# A nanobody on the helices of a tail assembly chaperone

A largely helical face of the Arequatrovirus tail assembly chaperone, mixing hydrophobic and polar side chains, lies under the three CDR loops of a nanobody. All structures here are computed, and each change in binding reflects how a structure prediction model judges the interface, with nothing measured.

Target, possibly one domain of the protein: MASYSLDDIRAAADAKYSSTDITVDEKTTARLLNPLRLSKEKREELQGIQDRMDSEGVDQEALLAEAIMIVVDHPVKGKALLKAVAGDLAVLAQIFNTYIEGAQVGEASASAA

Starting nanobody: QVQLQESGGGLVQAGGSLRLSCAASAALSDILYVGWYRQAPGKERAAAAAAFGQLFTSAADSVKGRFTISRDNAKNTVYLQMNSLKPEDTAVYYCAAIVVDRSSTKYWGQGTQVTVSS

Backbone model:
């Protein structure tokens, strides 16, 4: 008969819906949380960024920085990451792509309202 | 320049399903935002479903629970799975993408017709 503790279930979820960890320096790792680990409020904030991304001529650097701040585990670590990136759009885009690819498994669809 | 080409449209009876495809000439890793839009006769083009990357998706209220956006990076293709189709879903469907660049230019496909008969 199978019996699972809540801690066992949490460990399985942590492994399956893992974060994307970006080491900024020896003291700082910014952890970008899998979307299933975000609060409802944070998911709604990302929706707002998506709506703004629909406009031509949008400031991609600002929007990607905002997206990182929404998904990071701690704001101080997100700010440290963004400071180290120093406005390099290519690096921001690569951070975002790495995050997206790592979070692909089982992620929300347009039907998940 | 990014080229987008839709396919998979056609005639389907109400309650049926279709999967639209949008083939991109650029790697999807260079595409920041992708959306499916539709334009019904006599109406303005409106968003049907969108994805920021492939992580955060949205759908218009009228299609929630029925339409699902997804992508296959290996094929540089974005999909719109349309289930439980209704006559009011009849429209020309377009895909659009915004790539990573300072101009944030939006690129459009030429559209594919979806017709849902009652």

Numbering is sequential along each chain, with no antibody scheme. Each round edits the reference, the best binder so far.

## The loops along the helices

Round 1. Binder Phe56 rests on target Pro35, Leu46 and Tyr99, while binder Arg102 forms a salt bridge with target Glu61. True or false: F56G/R102Y would cost predicted binding.

Result: True, binding is predicted to fall, and no reliable pose emerges. Losing the ring, the charge or both could be responsible.

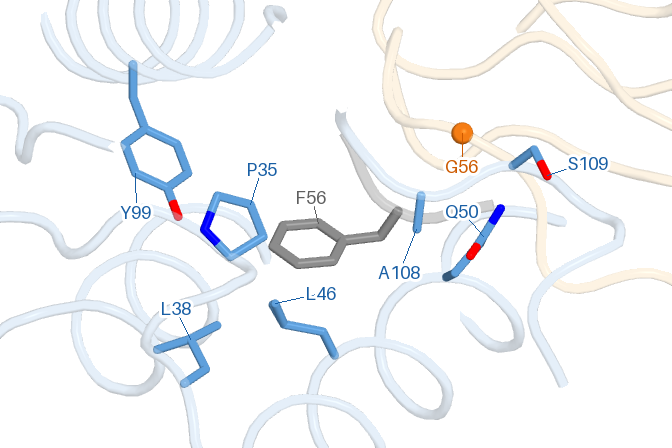
F56G on the earlier pose near target Pro35, Leu46 and Tyr99, with the old side chain gray, the new orange and target residues blue. These views use one predicted model apiece and draw its polar contacts as dashes; some don't hold up in repeat predictions, and the text doesn't count them.

Round 2. Binder Ser29 makes a backbone hydrogen bond to target Asn97, binder Tyr33 contacts target Gln50, Met53 and Asp54, and binder Gly53 grazes target Phe96. Is S29N/Y33R/G53L predicted to bind worse?

Result: No, better, and it becomes the reference. Asn29 lies against target Asn97, Arg33 forms a salt bridge with target Asp54, and Leu53 reaches target Leu64 and Phe96. Charge pairing and hydrophobic burial may both help.

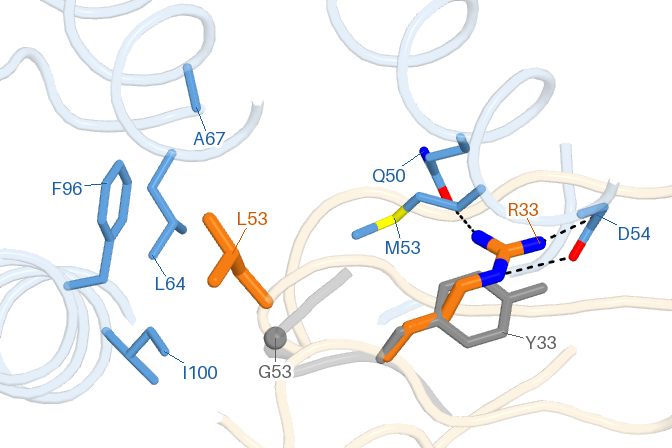
Y33R/G53L near target Asp54, Leu64 and Phe96.

Round 3. Binder Asn29 touches target Asn97, and binder Arg102 pairs with target Glu61. Where should N29S/R102S rank against the reference?

Result: Below it in predicted binding, with an uncertain pose. The starting design docked with Ser29, which casts suspicion on the arginine's loss without proving it.

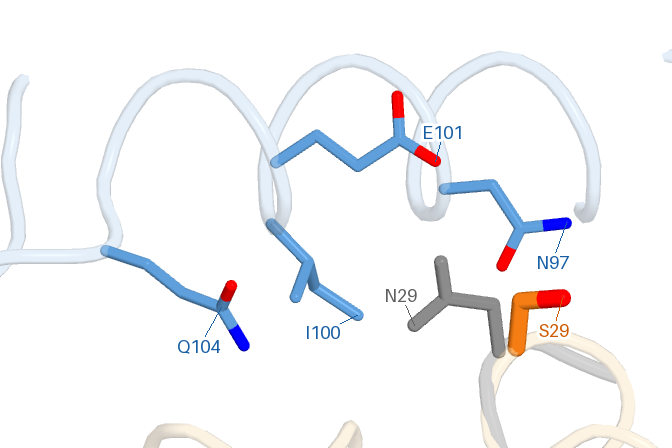
N29S beside target Asn97 and Ile100.

Round 4. Binder Arg33 contacts target Met53 and Asp54, and binder Ser104 sits against target Gly57. True or false: R33V/S104G would weaken predicted binding.

Result: False; predicted binding is about the same, so the reference stays. Val33 keeps the contact with target Met53, which binder Ile98 now shares, and Gly104 makes little contact. The salt bridge seems dispensable here.

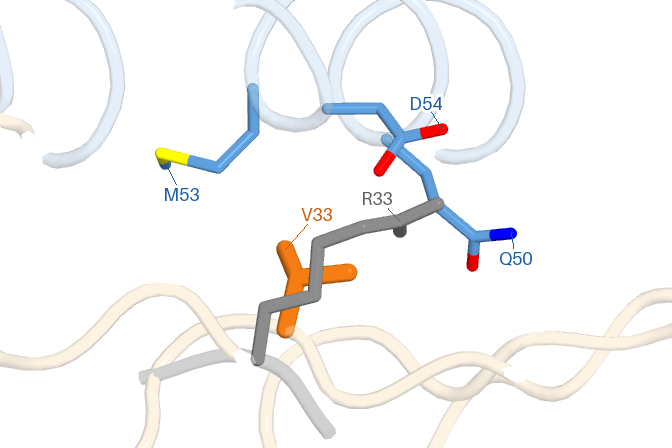
R33V beside target Met53 and Asp54.

Round 5. Binder Ala50 brushes target Gln50, and binder Arg102 contacts target Glu61, Gly87 and Leu89. Is A50P/R102D expected to bind worse?

Result: Yes, worse, with no dependable pose. Aspartate could repel target Glu61, and proline could distort the binder's backbone.

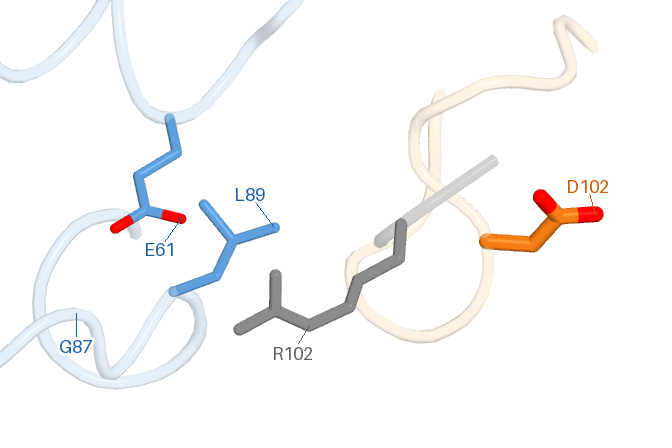
R102D near target Glu61, Gly87 and Leu89.

Round 6. Binder Arg33 pairs with target Asp54, and binder Asp101 makes a backbone hydrogen bond to target Gln60. How should R33I/D101L rank?

Result: Far below the reference in predicted binding, and its placement is uncertain. Valine was tolerated at 33, so D101L is the likelier cause, though isoleucine's extra bulk may matter.

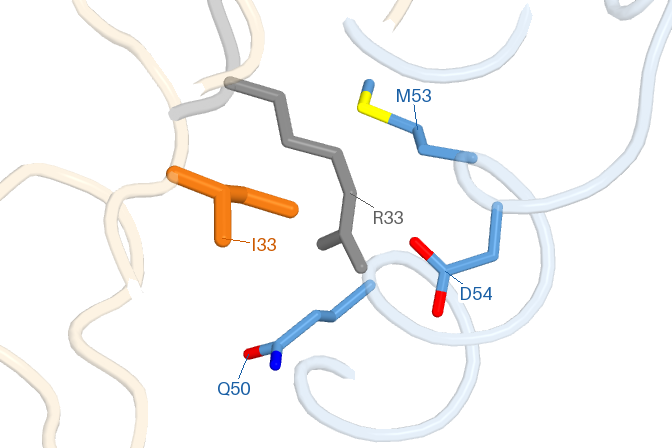
R33I near target Gln50, Met53 and Asp54.

## The hydrophobic stretch and its edges

Round 7. Binder Leu32 nestles against target Met53, Gln60 and Leu64. True or false: L32Y would cost predicted binding.

Result: True, predicted binding drops. Tyr32 keeps those neighbors and adds target Val58, and new hydrogen bonds appear elsewhere. The contacts do not explain the loss.

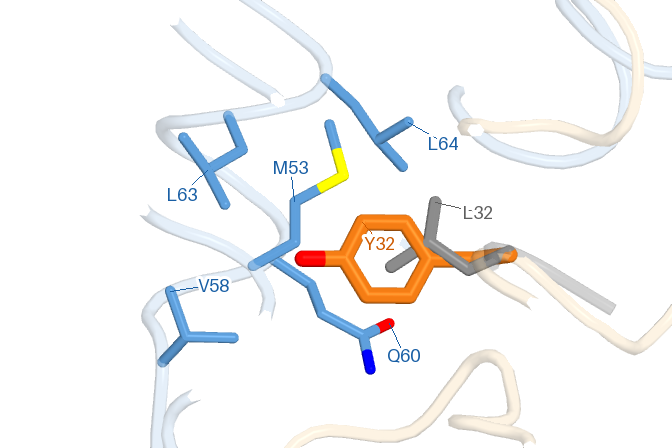
L32Y among target Met53, Val58, Gln60 and Leu64.

Round 8. Binder Phe52 lies on target Ile49, Gln50, Met53 and Ala67, and binder Leu55 on target Tyr99 and Ile100. Is F52P/L55P predicted to bind worse?

Result: No, about equally, and the reference stands. The pose shifts, leaving both prolines almost out of contact, while binder Phe56 meets target Arg43 and binder Ser58 hydrogen-bonds to target Gln47. The new arrangement may compensate for the lost packing.

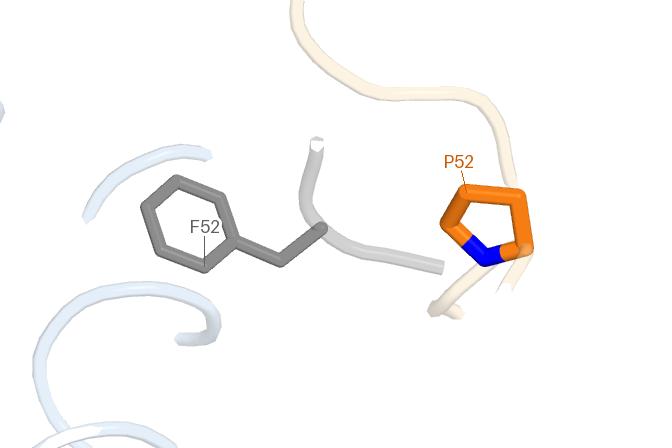
F52P with the old binder laid onto the new pose, and no target residue near enough to draw.

Round 9. Binder Ser104, in CDR3, touches target Gly57. Where should S104F rank?

Result: Far above the reference in predicted binding, and it takes over. Phe104 spreads across target Gln60, Glu61, Leu64 and Leu89, while binder Asp30 gains a hydrogen bond to target Asn97. The ring probably buries leucine surface that serine cannot reach.

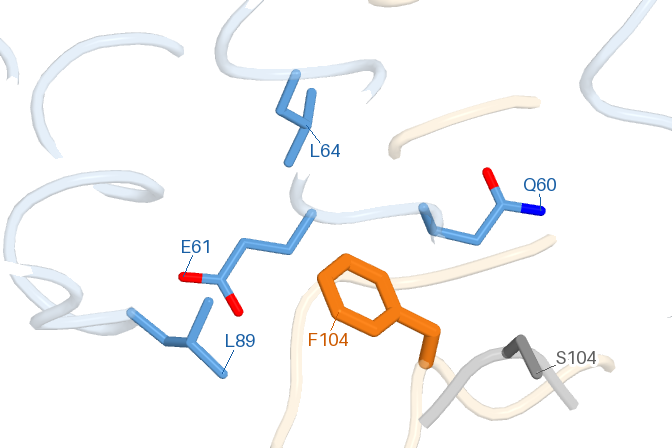
S104F by target Gln60, Glu61, Leu64 and Leu89, with the old binder laid onto the new pose.

Round 10. Binder Ser58 hydrogen-bonds to target Gln50, and binder Val100 touches target Leu64 and Ala93. True or false: S58M/V100M would lower predicted binding.

Result: True, it is predicted to fall. Met58 only leans on target Gln50, and Met100 keeps valine's partners. A hydrogen bond seems to be traded for flexible bulk that finds nothing new.

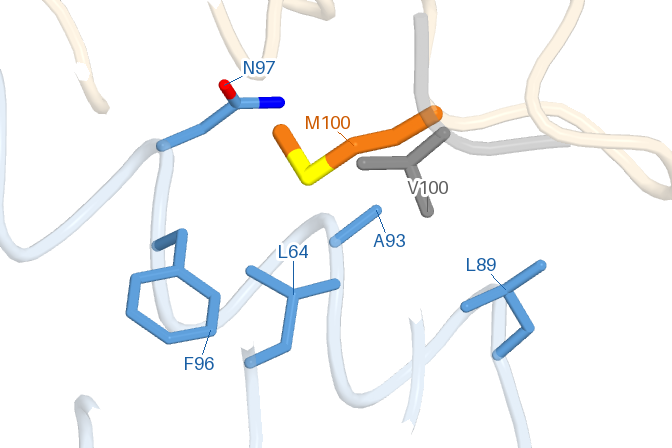
V100M near target Leu64, Leu89 and Ala93.

Round 11. Binder Asp101 skims target Leu89, and binder Phe104 covers target Gln60, Glu61, Leu64 and Leu89. Is D101G/F104L expected to bind worse?

Result: Yes, far worse, with no trustworthy pose. Leucine may cover less than the ring does, and glycine may loosen CDR3.

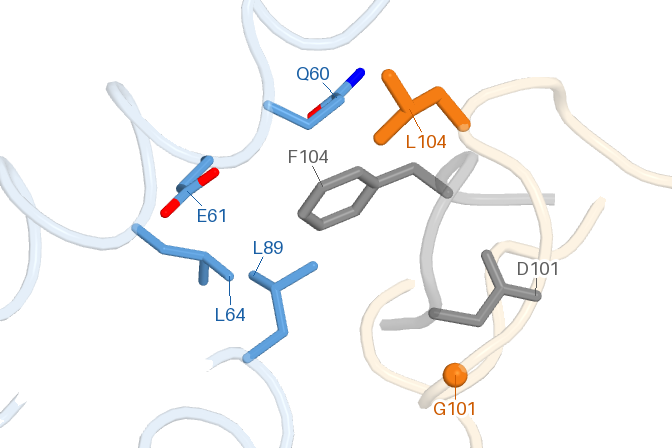
D101G/F104L on the earlier pose, near target Glu61, Leu64 and Leu89.

## Around CDR2

Round 12. Binder Arg33 pairs with target Asp54, binder Leu53 touches target Phe96, and binder Phe56 sits against target Pro35, Leu38, Leu46 and Tyr99. How should R33Y/L53I/F56L rank?

Result: Far below the reference in predicted binding, without a settled pose. Tyr33 was present in the starting design, so the CDR2 edits are suspect. Shape may matter there as well as hydrophobicity.

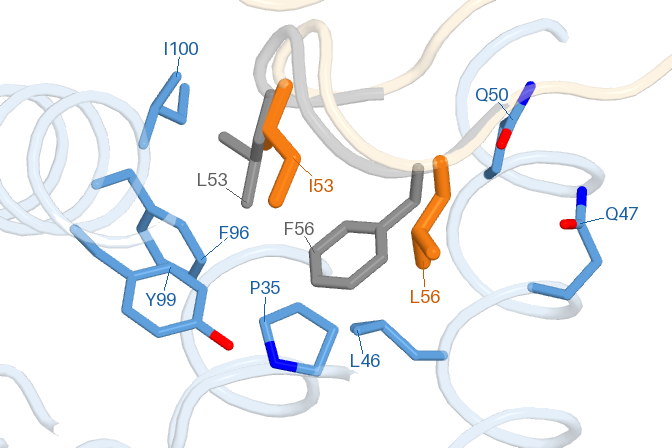
L53I/F56L near target Pro35, Leu46, Phe96 and Tyr99.

Round 13. Binder Ala50 makes only slight contact with target Gln50. True or false: A50Y would cost predicted binding.

Result: True, the predicted loss is large, and the pose becomes unreliable. There is probably no room for a ring.

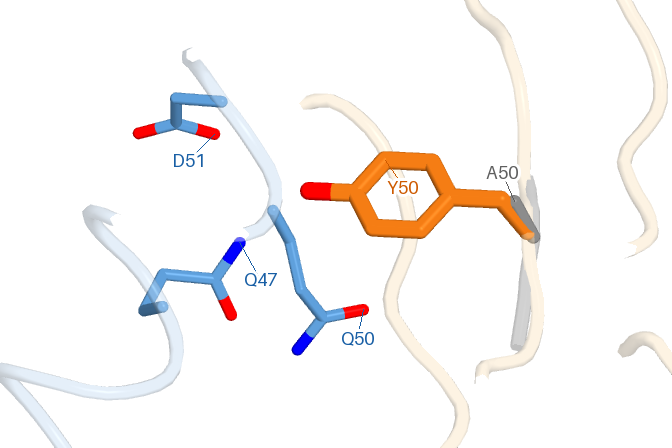
A50Y on the earlier pose, beside target Gln47, Gln50 and Asp51.

Round 14. Binder Arg33 contacts target Met53 and Asp54, binder Leu53 meets target Phe96, and binder Leu55 meets target Tyr99, Ile100 and Ala103. Is R33A/L53K/L55T predicted to bind worse?

Result: Yes, far worse, and it cannot be placed with confidence. Charged and polar groups likely suit this hydrophobic surface poorly, though the loss of Arg33 may contribute.

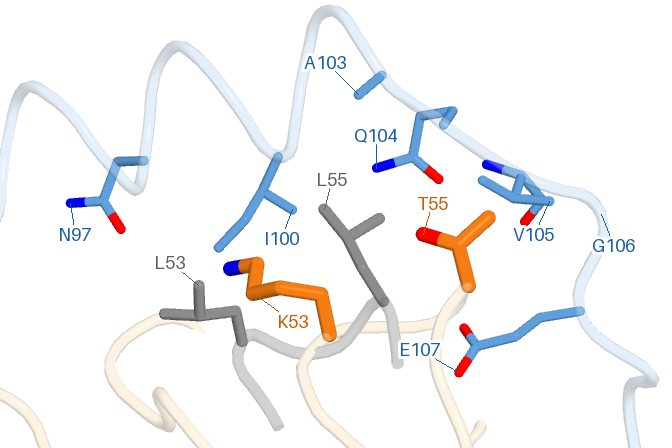
L53K/L55T on the earlier pose, near target Asn97, Ile100 and Ala103.

Round 15. Binder Phe52 fits among target Ile49, Gln50, Met53 and Ala67. Where should F52W rank?

Result: Far below the reference in predicted binding, with a doubtful pose. Tryptophan's larger ring probably overfills the site.

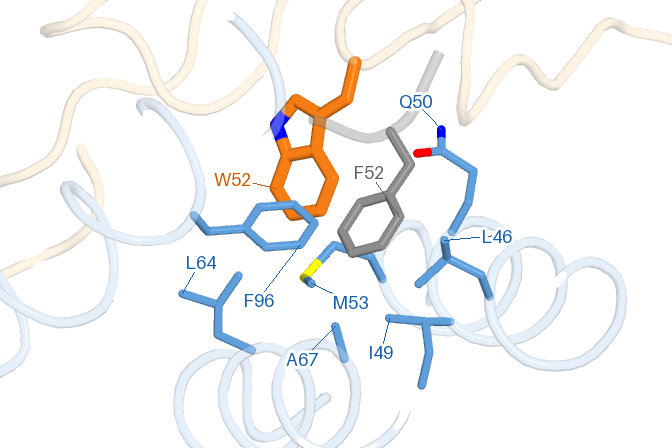
F52W among target Ile49, Gln50, Met53 and Ala67.

Round 16. Binder Gln54 grazes target Ile100, binder Leu55 covers target Tyr99, Ile100 and Ala103, and binder Phe104 covers target Leu64 and Leu89. True or false: Q54G/L55G/F104G would weaken predicted binding.

Result: True, predicted binding falls steeply. The pose shifts, and the glycines scarcely reach the target. Stripping hydrophobic side chains from two loops at once is the likely cause.

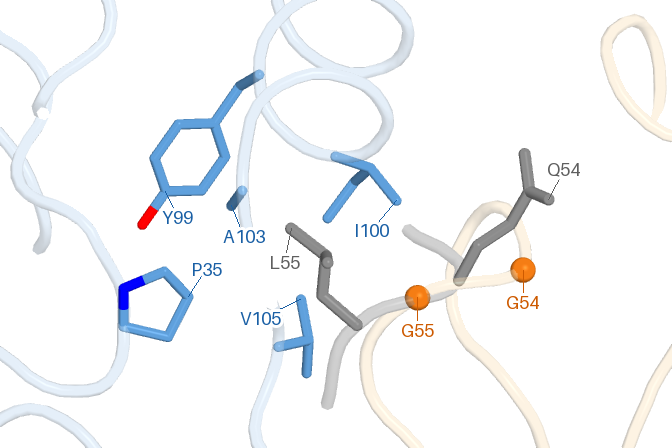
Q54G/L55G near target Tyr99, Ile100 and Ala103.

## Across the covered face

Round 17. Binder Leu32 touches target Met53, Gln60 and Leu64, and binder Val100 touches target Leu64 and Ala93. Is L32Y/V100I expected to bind worse?

Result: No, far better, and it is the new reference. Tyr32 hydrogen-bonds to target Gln60 while still touching Met53 and Leu64, and binder Ile100 extends to target Leu89 and Leu92. L32Y alone loses in round 7, so the gain may come from isoleucine's fuller packing, from tyrosine fitting differently with Phe104 present, or both.

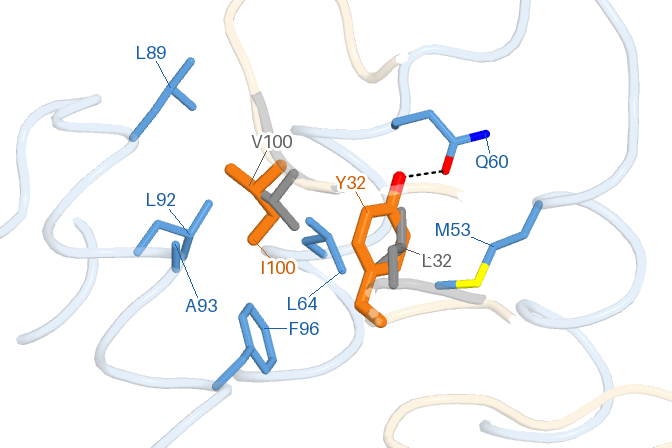
L32Y/V100I near target Gln60, Leu64, Leu89 and Leu92.

Round 18. Binder Leu55 lies against target Pro35, Tyr99 and Ala103. How should L55N rank?

Result: Far below the reference in predicted binding, with no credible pose. Asparagine is close to leucine in size, so polarity is the likely problem in this pose.

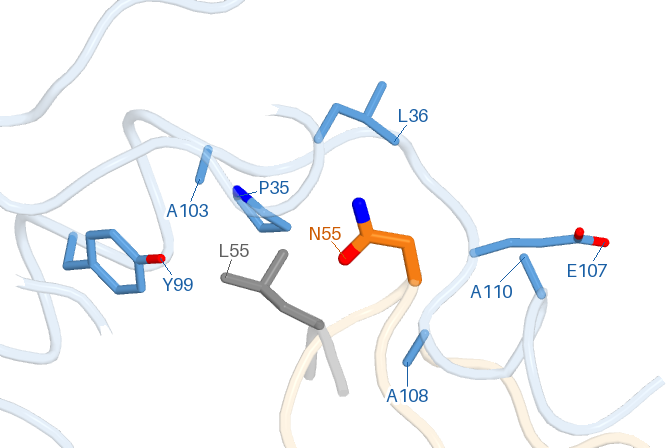
L55N on the earlier pose, near target Pro35, Tyr99 and Ala103.

Round 19. Binder Ser58 rests on target Gln50, and binder Arg102 only brushes target Leu89. True or false: S58L/R102K would cost predicted binding.

Result: True, predicted binding drops sharply, and the pose is uncertain. Lysine keeps the charge, so crowding at 58 or a need for arginine's shape may be responsible.

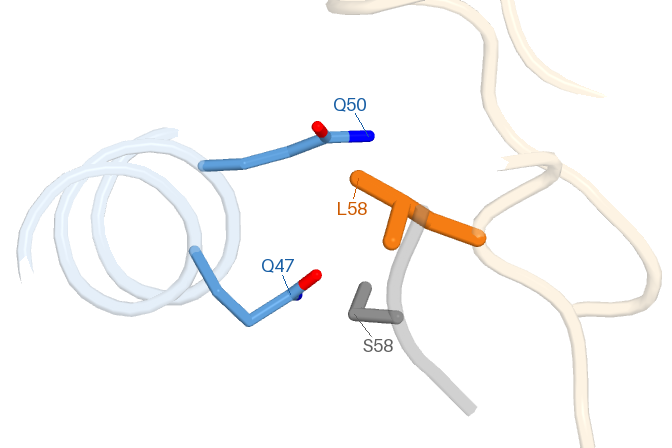
S58L beside target Gln47 and Gln50.

## What the target wants

The best design comes from round 17 and carries S29N/L32Y/Y33R/G53L/V100I/S104F. Its interface is confidently modelled, and it is predicted to bind far better than the start.

Final nanobody: QVQLQESGGGLVQAGGSLRLSCAASAALNDIYRVGWYRQAPGKERAAAAAAFLQLFTSAADSVKGRFTISRDNAKNTVYLQMNSLKPEDTAVYYCAAIVIDRSFTKYWGQGTQVTVSS

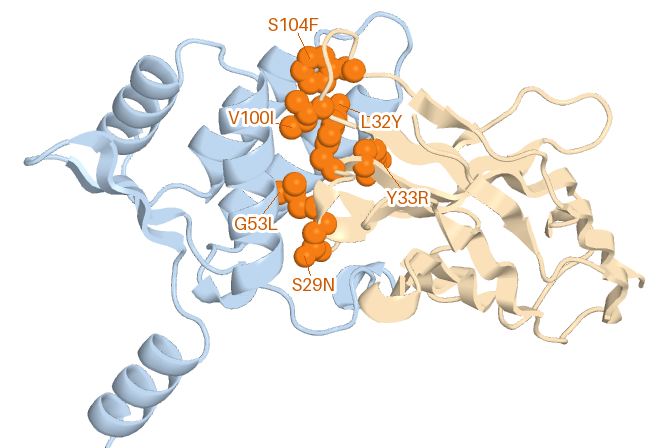
The final complex, with the target pale blue, the binder pale orange and side chains that differ from the start as orange spheres.

The predictions favor well-fitted hydrophobic side chains on the target's Leu64 and Leu89: phenylalanine at binder 104, the clearest single gain, and isoleucine at 100, tested together with Tyr32. In CDR2, they favor Phe52 by target Met53 and Ala67, Leu53 on target Phe96, and Leu55 and Phe56 around target Pro35.

Polar contacts border this core in the model, with binder Asn29 and Asp30 at target Asn97, binder Tyr32 at target Gln60, and binder Arg33 and Tyr37 at target Asp54. The Arg33 salt bridge appears replaceable.

The predictions disfavor tyrosine at binder 50, tryptophan at 52 and a polar residue at 55. Every variant that enlarges binder Ser58 or replaces Phe56, Asp101 or Arg102 also loses predicted binding, so these are best kept, although none is edited alone.